Side-chain swaps in a minibinder against a bacterial DUF2999 family protein

Target sequence: MQDVGQMLKDMNLDVTKIQEIAAAAQGNPFAALSKMQELGISMETLQKLMGAVMANPQAFLDMATQAGVPSETLDSVKDQLKRFT

Starting minibinder: SERLRKLIELAKNAESMSEDELVEVGLRAVDILVPGDEEEKERFKRFARYAIREAYKAGGDPYENFKQLLMFFGLSEEDAEEVARVARERRNQ

In silico complex, binder last:
């Protein structure tokens, strides 16, 4: 299992950037990917993140909570992840 | 390259902009671009199916969405833009 916490740290995401991604996404996963690329996150990193999330969604959510991701953002992500499983 | 040629032919042969056709095109793109084992391909196909349907509901530009999907699977932005351009041009003829 990849270290999601390290990937989040490597992405240099703060609360403001996370809120910008969520606002830009508005339910469109491709809009979220586009915004992350605008913020400087490589597509290779995004592929690894997606793979890790799909392999173990709960571990991703737990690590994001410990990293301080706002609960409102996590609730939206939880809803989307339930639709994969 | 051979993968780019296959993707251009896929874009030319799409019959409609319906949600189901967009999903079918996306799943075929996974078959072309993702060389991994069947479990990895199936994970990417589940993502593609989900992402295309959500983007369709959101009303975004389907050609921009397709470009982003191709880039996600490892295609360069330049090549992904070319494939999306072919799809848009085919539709506008």

All structures and changes in binding reported here are computed, and none has been measured.

Step 1. L69Q/F72I changes the binder's fourth helix, where Leu69 rests on the target's Phe30, and Phe72 lies against the target's Leu33, Met43, Leu46, Gln47 and Met50, with a backbone hydrogen bond to Gln47. The change seems to do nothing to predicted binding, and the starting design stays the parent. Gln69 still meets Phe30, but Ile72 keeps only Leu33, and the binder's Gln68 leaves Phe30. The contacts do not explain why these losses are tolerated.

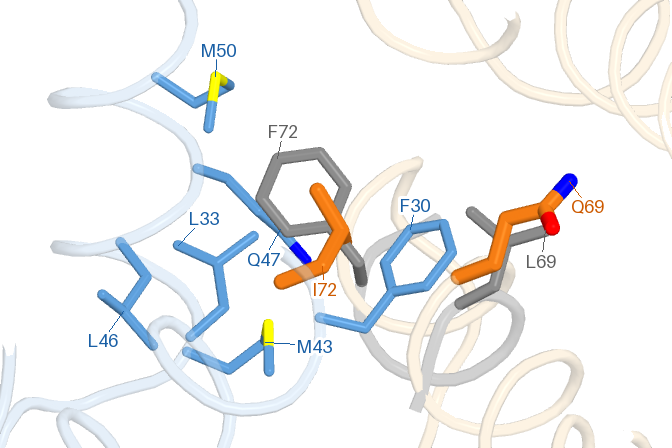
L69Q/F72I beside the target's Phe30, Leu33, Met43 and Met50, with old side chains gray, new ones orange and target residues blue. In every panel, a dashed line is a polar contact in that particular model; some don't hold up in repeat predictions, and the text doesn't count them.

Step 2. A55R/F72R replaces Ala55, which sits in the third helix against the target's Phe30, and Phe72 in its largely nonpolar pocket. After the swaps, predicted affinity is much lower. No reliable complex emerges. Both sites probably resist burying a long, charged side chain, though either swap could be responsible.

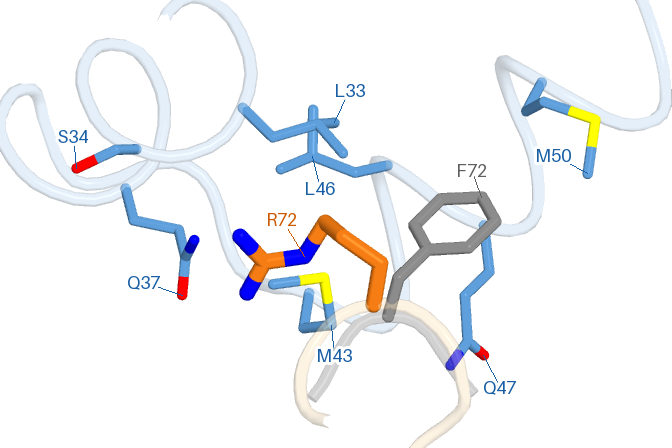
F72R laid onto the parent's pose, near the target's Leu33, Met43, Leu46 and Met50.

Step 3. F44V/E54G shortens two third-helix residues: Phe44, which contacts the target's Met50, and Glu54, which contacts its Pro29. Relative to the parent, this makes the modelled interaction far weaker. The binder has no clear placement. Valine may be too short to reach the methionine, while glycine removes a side chain and may loosen the helix.

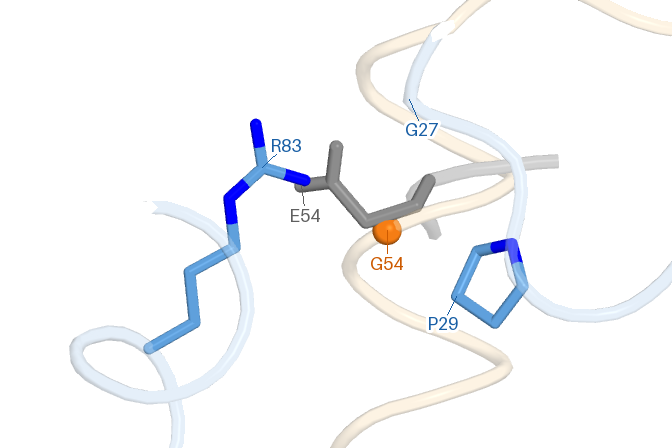
E54G with the target's Gly27, Pro29 and Arg83.

Step 4. A51E/F73V alters Ala51, tucked against the target's Pro29 and Phe30, and Phe73, which only grazes the target's Gln47 from the fourth helix. The outcome is a large predicted loss of binding. The docking becomes uncertain. A carboxylate beside two nonpolar rings is a plausible cause, although removing Phe73 could also disturb the binder's own packing.

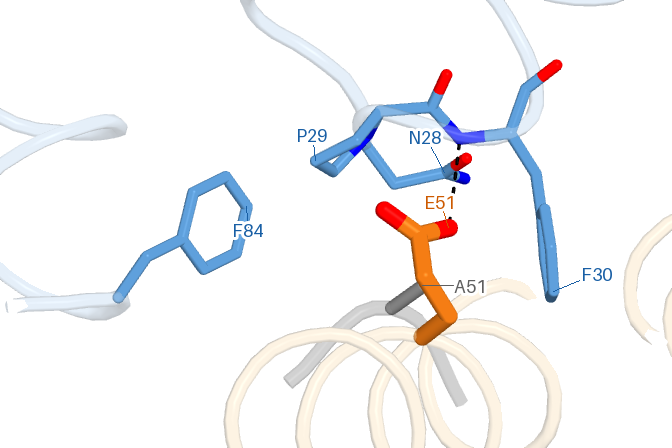
A51E with the target's Asn28, Pro29, Phe30 and Phe84.

Step 5. E54L/F72N swaps Glu54, next to the target's Pro29, and Phe72, in the pocket around the target's Leu33 and Met43. The change seems to hurt predicted binding. No dependable pose is found. Asparagine is small and polar, so it probably suits this pocket less well than the isoleucine of step 1, but leucine's share is unknown.

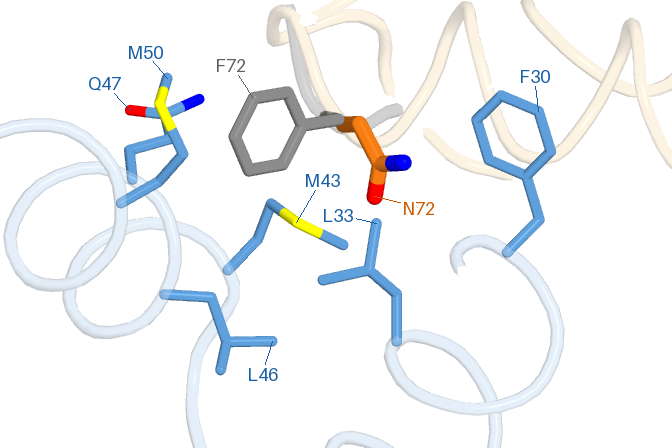
F72N overlaid on the parent's pose, with the target's Leu33, Met43, Leu46 and Met50.

Step 6. A51K/A55S changes neighbouring turns of the third helix. Both alanines face the target's Phe30, and Ala51 also meets its Pro29. After the swaps, computed affinity is far lower. The model cannot settle on a binding position. These methyl groups likely allow a close, dry fit that lysine would crowd and serine would make more polar.

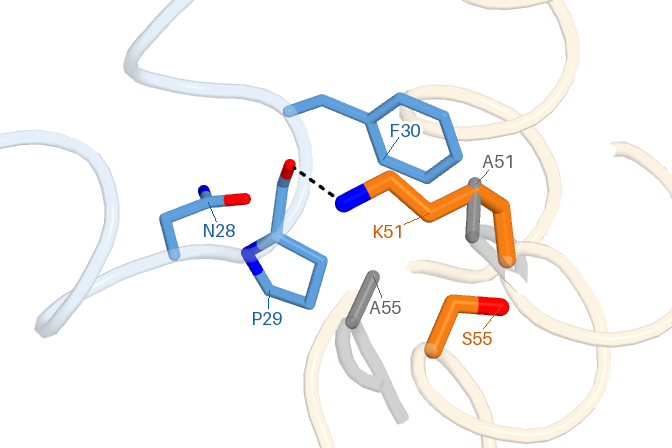
A51K/A55S with the target's Asn28, Pro29 and Phe30.

Step 7. R43S/I52V trims Arg43, which lies on the target's Met54, and Ile52, which touches its Phe30. Relative to the parent, the predicted interaction is neither stronger nor weaker, and the swaps are not kept. Ser43 and Val52 retain the same partners, suggesting that neither third-helix position needs its full length.

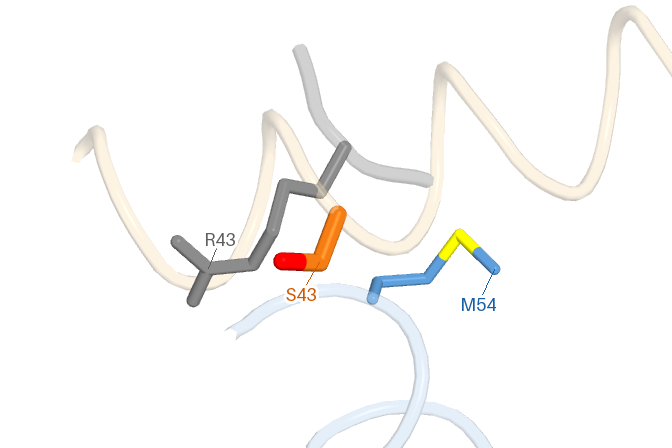
R43S beside the target's Met54.

Step 8. E64R/L69G changes the fourth helix at Glu64, which has no lasting contact with the target, and Leu69, which rests on the target's Phe30. The outcome is a predicted gain in binding, and this variant becomes the parent. Arg64 also makes no stable contact, and Gly69 only brushes Phe30, but the binder's Phe47 and Gln68 now reach the target's Leu33. Removing leucine may let the helices settle closer, though an effect of the charge reversal cannot be excluded.

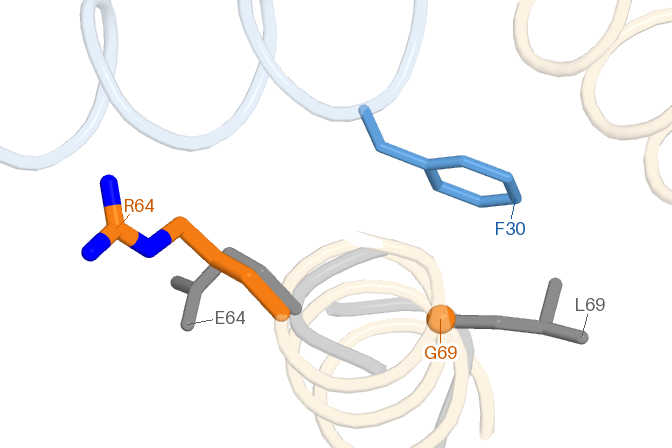
E64R/L69G with the target's Phe30.

Step 9. Q68L/G69V replaces Gln68, which in the new parent lies against the target's Phe30, Leu33 and Ser34 and hydrogen-bonds to its Gln37, and Gly69, which skims Phe30. The change seems to hurt modelled binding. Leu68 keeps only Phe30, and Val69 hardly reaches Leu33. The binder's Arg43 and Phe44 gain contacts around the target's Gly51, Met54 and Ala55. However, binder residues Arg46, Phe47 and Ala51 lose the target's Met54, Met50 and Phe30, respectively. The new pair may tilt the binder away from its close fit.

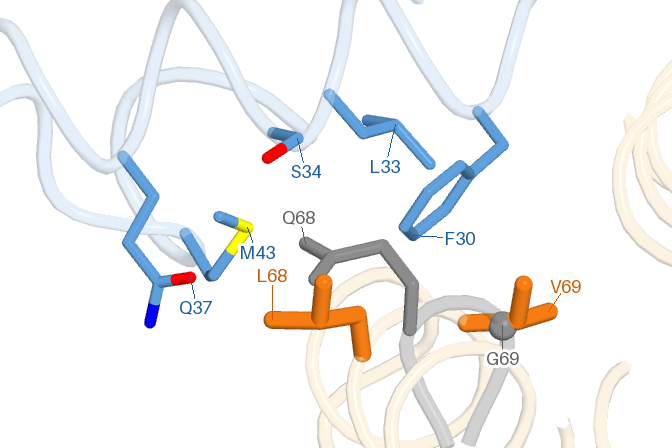
Q68L/G69V with the target's Phe30, Leu33, Ser34 and Gln37.

Step 10. Y50K/A58E changes the third helix at Tyr50, which contacts the target's Pro29, Arg83 and Phe84 and hydrogen-bonds to its Gln80, and at Ala58, beside the target's loop residue Asn28. After the swaps, predicted affinity is much lower. The complex is poorly defined. Lysine likely loses the ring's packing while bringing positive charge near Arg83, and glutamate may crowd the loop.

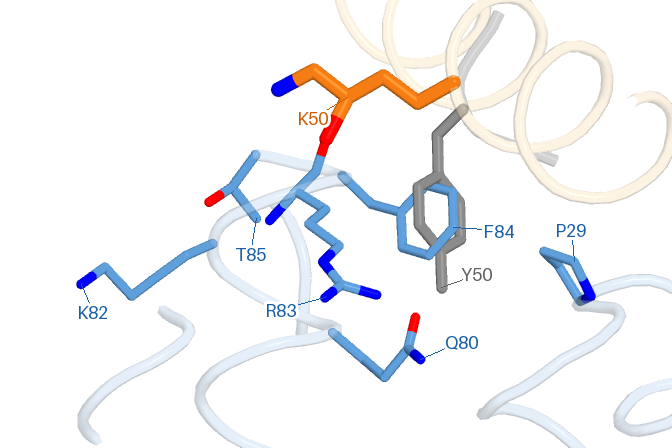
Y50K with the target's Pro29, Gln80, Arg83 and Phe84.

Step 11. Y50A/A58S again replaces Tyr50, against the target's Arg83 and Phe84, and Ala58, against its Asn28. Relative to the parent, this makes the computed interaction far weaker. No trustworthy pose results. Since no charge is added and serine is a modest change, the missing tyrosine ring is the likelier cause.

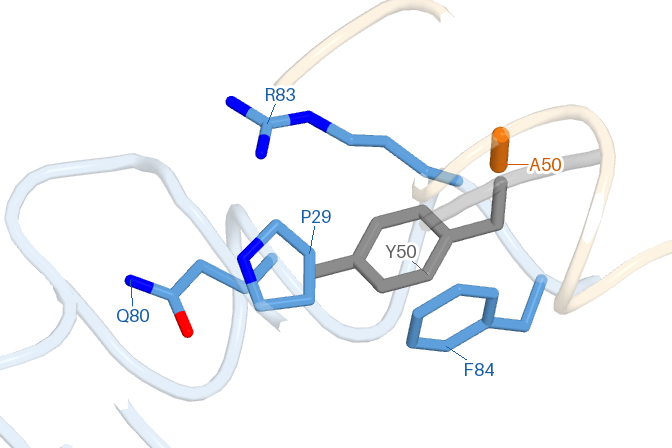
Y50A with the target's Pro29, Gln80, Arg83 and Phe84.

Step 12. M71K/F72H swaps the fourth helix's Met71, which touches the target's Met43, and Phe72, which fills the adjoining pocket. The outcome is a large loss of predicted binding. The binder's position is unresolved. Histidine keeps a ring but is more polar, and lysine adds a charge, so the pair probably matches this greasy surface poorly.

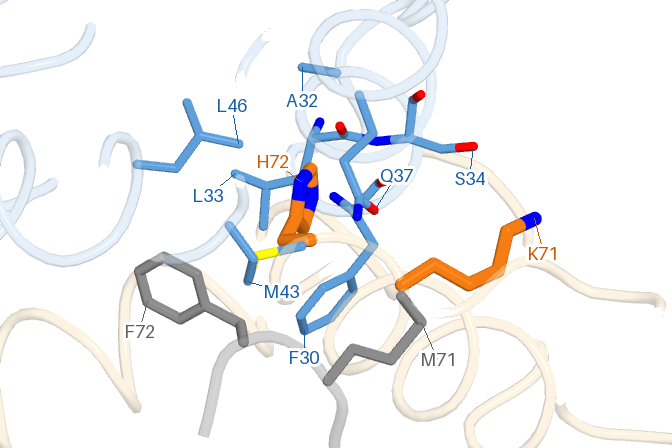
M71K/F72H placed on the parent's pose, with the target's Leu33, Gln37, Met43 and Leu46.

Step 13. F44Y/A51M enlarges Phe44, on the target's Met50, and Ala51, on its Pro29 and Phe30. The change seems to hurt predicted binding. Tyr44 leaves Met50 and only grazes the target's Gln47. Met51 keeps both partners and adds the target's Leu33, but the binder's Phe47 loses Leu33 and its Tyr50 loses Pro29. Methionine may gain its reach by displacing its neighbours, and the new hydroxyl at 44 may also cost packing.

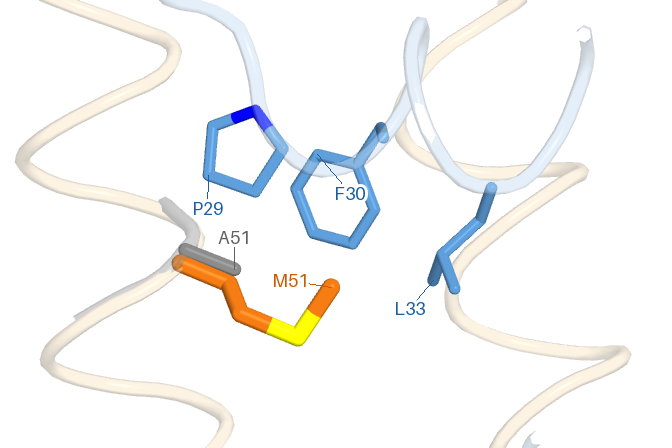
A51M with the target's Pro29, Phe30 and Leu33.

Step 14. N65D/Q68V changes Asn65, which hydrogen-bonds to the target's Asn28 and touches its Phe30 from the fourth helix, and Gln68, which spans the target's Phe30, Leu33, Ser34 and Gln37. After the swaps, predicted affinity is higher, and both pass into the parent. Asp65 preserves asparagine's contacts, while Val68 meets only Leu33. The binder's Arg43 gains the target's Ala55, its Phe44 gains the target's Gly51 and Met54, and its Arg46 loses Met54. The same shifts accompany a loss in step 9, so they alone cannot explain the gain. Aspartate may accept the hydrogen bond more strongly, or valine may suit Leu33 better.

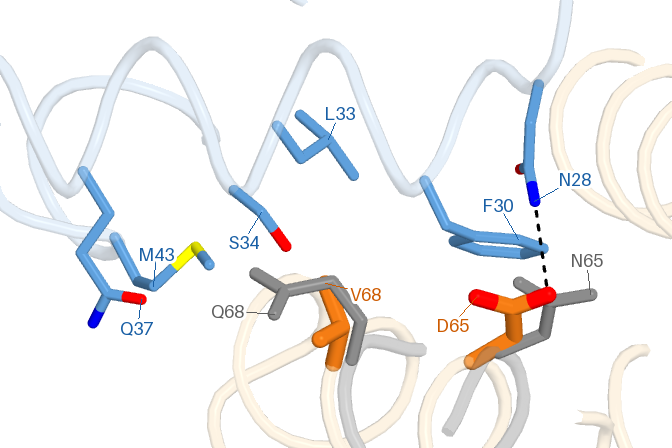
N65D/Q68V with the target's Asn28, Phe30, Leu33 and Gln37.

Step 15. V34L/V68I extends the binder's loop residue Val34, which just brushes the target's Gln47, and Val68, on the target's Leu33. Relative to the parent, this makes the modelled interaction stronger, and both swaps are carried forward. Leu34 remains marginal, but Ile68 covers the target's Phe30, Leu33 and Ser34, and the binder's Phe44 regains the target's Met50. Isoleucine's extra carbon plausibly fills space that valine leaves, though the swaps are not tested apart.

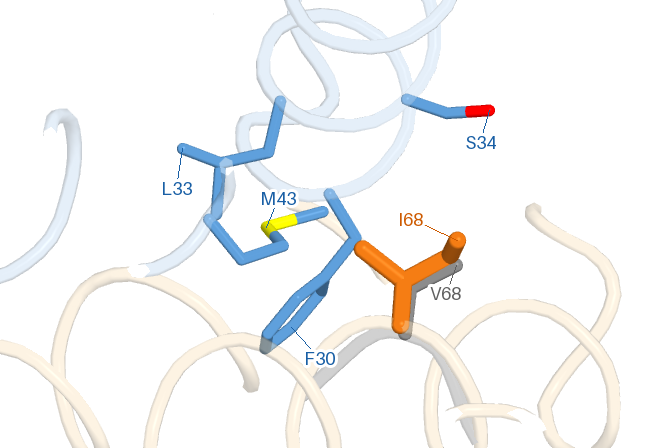
V68I with the target's Phe30, Leu33, Ser34 and Met43.

Step 16. R46W/Y50L replaces Arg46, now in faint contact with the target's Phe84, and Tyr50, against its Arg83 and Phe84. The outcome is a steep predicted loss of binding. No convincing complex forms. As with lysine and alanine, leucine probably cannot stand in for a flat aromatic face, and tryptophan's bulk may add to the trouble.

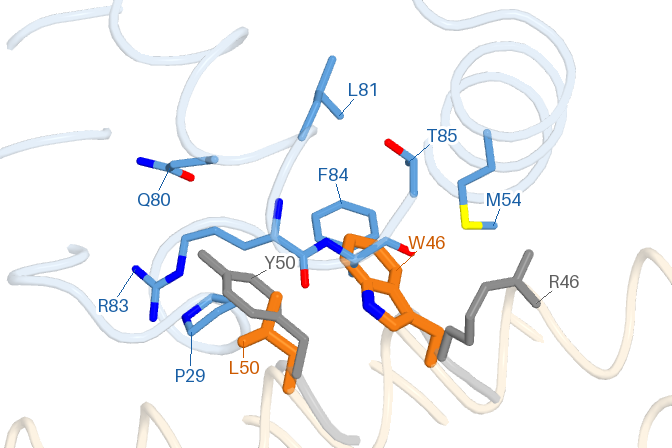
R46W/Y50L superimposed on the parent's pose, near the target's Met54, Arg83 and Phe84.

Step 17. A55V/M71F adds bulk at Ala55, on the target's Phe30, and Met71, on its Met43. The change seems to hurt predicted binding badly. The docking is again uncertain. Both replacements are nonpolar, which points to shape: branched valine may collide with Phe30, and a rigid ring may fit worse than flexible methionine.

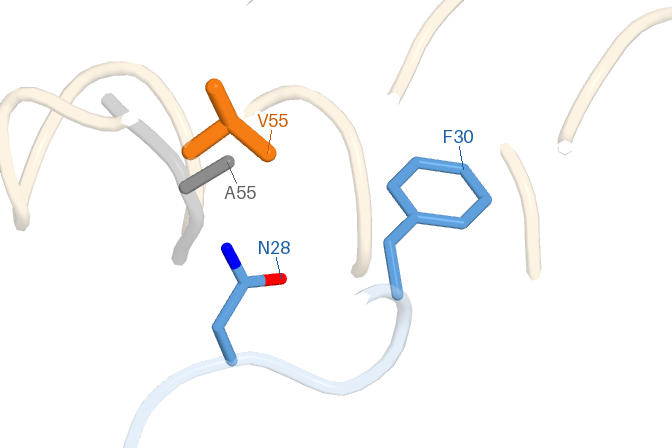
A55V with the target's Asn28 and Phe30.

Step 18. F44N/A51F replaces Phe44, now spread over the target's Gln47, Met50, Gly51 and Met54, and Ala51, against its Pro29 and Phe30. After the swaps, computed affinity is far lower. The binder finds no well-supported pose. Asparagine probably gives up broad nonpolar packing, while phenylalanine overfills a site where every larger residue tried accompanies a loss.

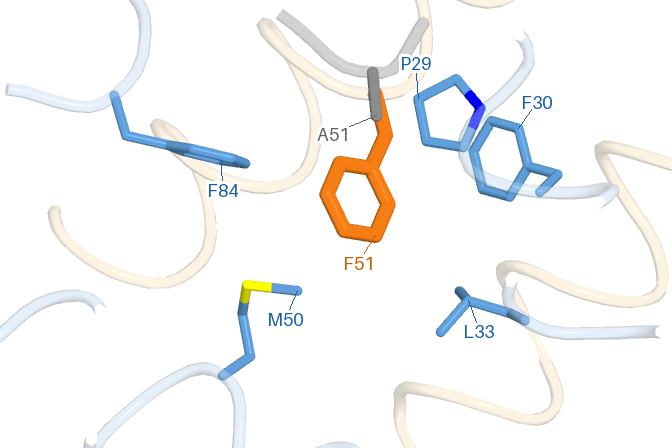
A51F with the target's Pro29, Phe30, Leu33 and Phe84.

The best design is the parent from step 15, which differs from the start by V34L/E64R/N65D/Q68I/L69G. It is predicted to bind far better than the start, with a confidently modelled interface.

Final minibinder: SERLRKLIELAKNAESMSEDELVEVGLRAVDILLPGDEEEKERFKRFARYAIREAYKAGGDPYRDFKIGLMFFGLSEEDAEEVARVARERRNQ

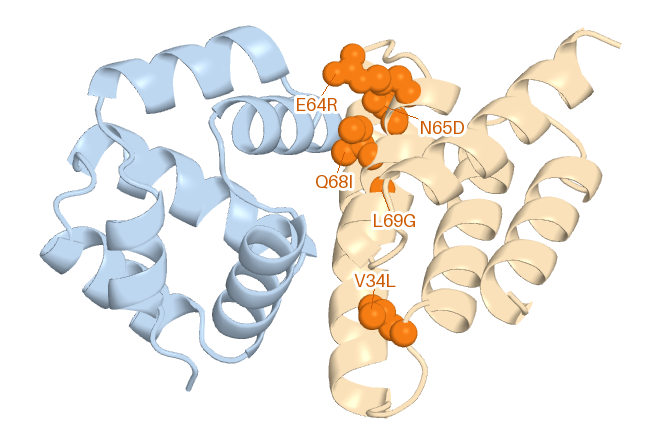
The final complex, with the target pale blue, the binder pale orange and side chains that differ from the start as orange spheres.

The predictions favor a close, mostly nonpolar fit by the binder's third and fourth helices, although paired swaps leave each residue's role an inference. Around the target's Pro29 and Phe30, they favor alanine at binder positions 51 and 55, isoleucine or valine at 52, and glycine at 69. Isoleucine at 68 covers the target's Phe30, Leu33 and Ser34, while Ala58 and a hydrogen-bonding Asp65 meet its Asn28.

Larger binder side chains carry the rest: Phe44 and Phe47 by the target's Met50, Tyr50 on its Arg83 and Phe84, and Met71 and Phe72 by its Met43, with isoleucine tolerated at 72. The binder's Glu54 forms a salt bridge with Arg83, whereas its Lys57 puts a like charge nearby, an untested weak point. The predictions argue against bulk or charge at 51 and 55, polar residues at 71 and 72, and giving up the ring at 44 or 50.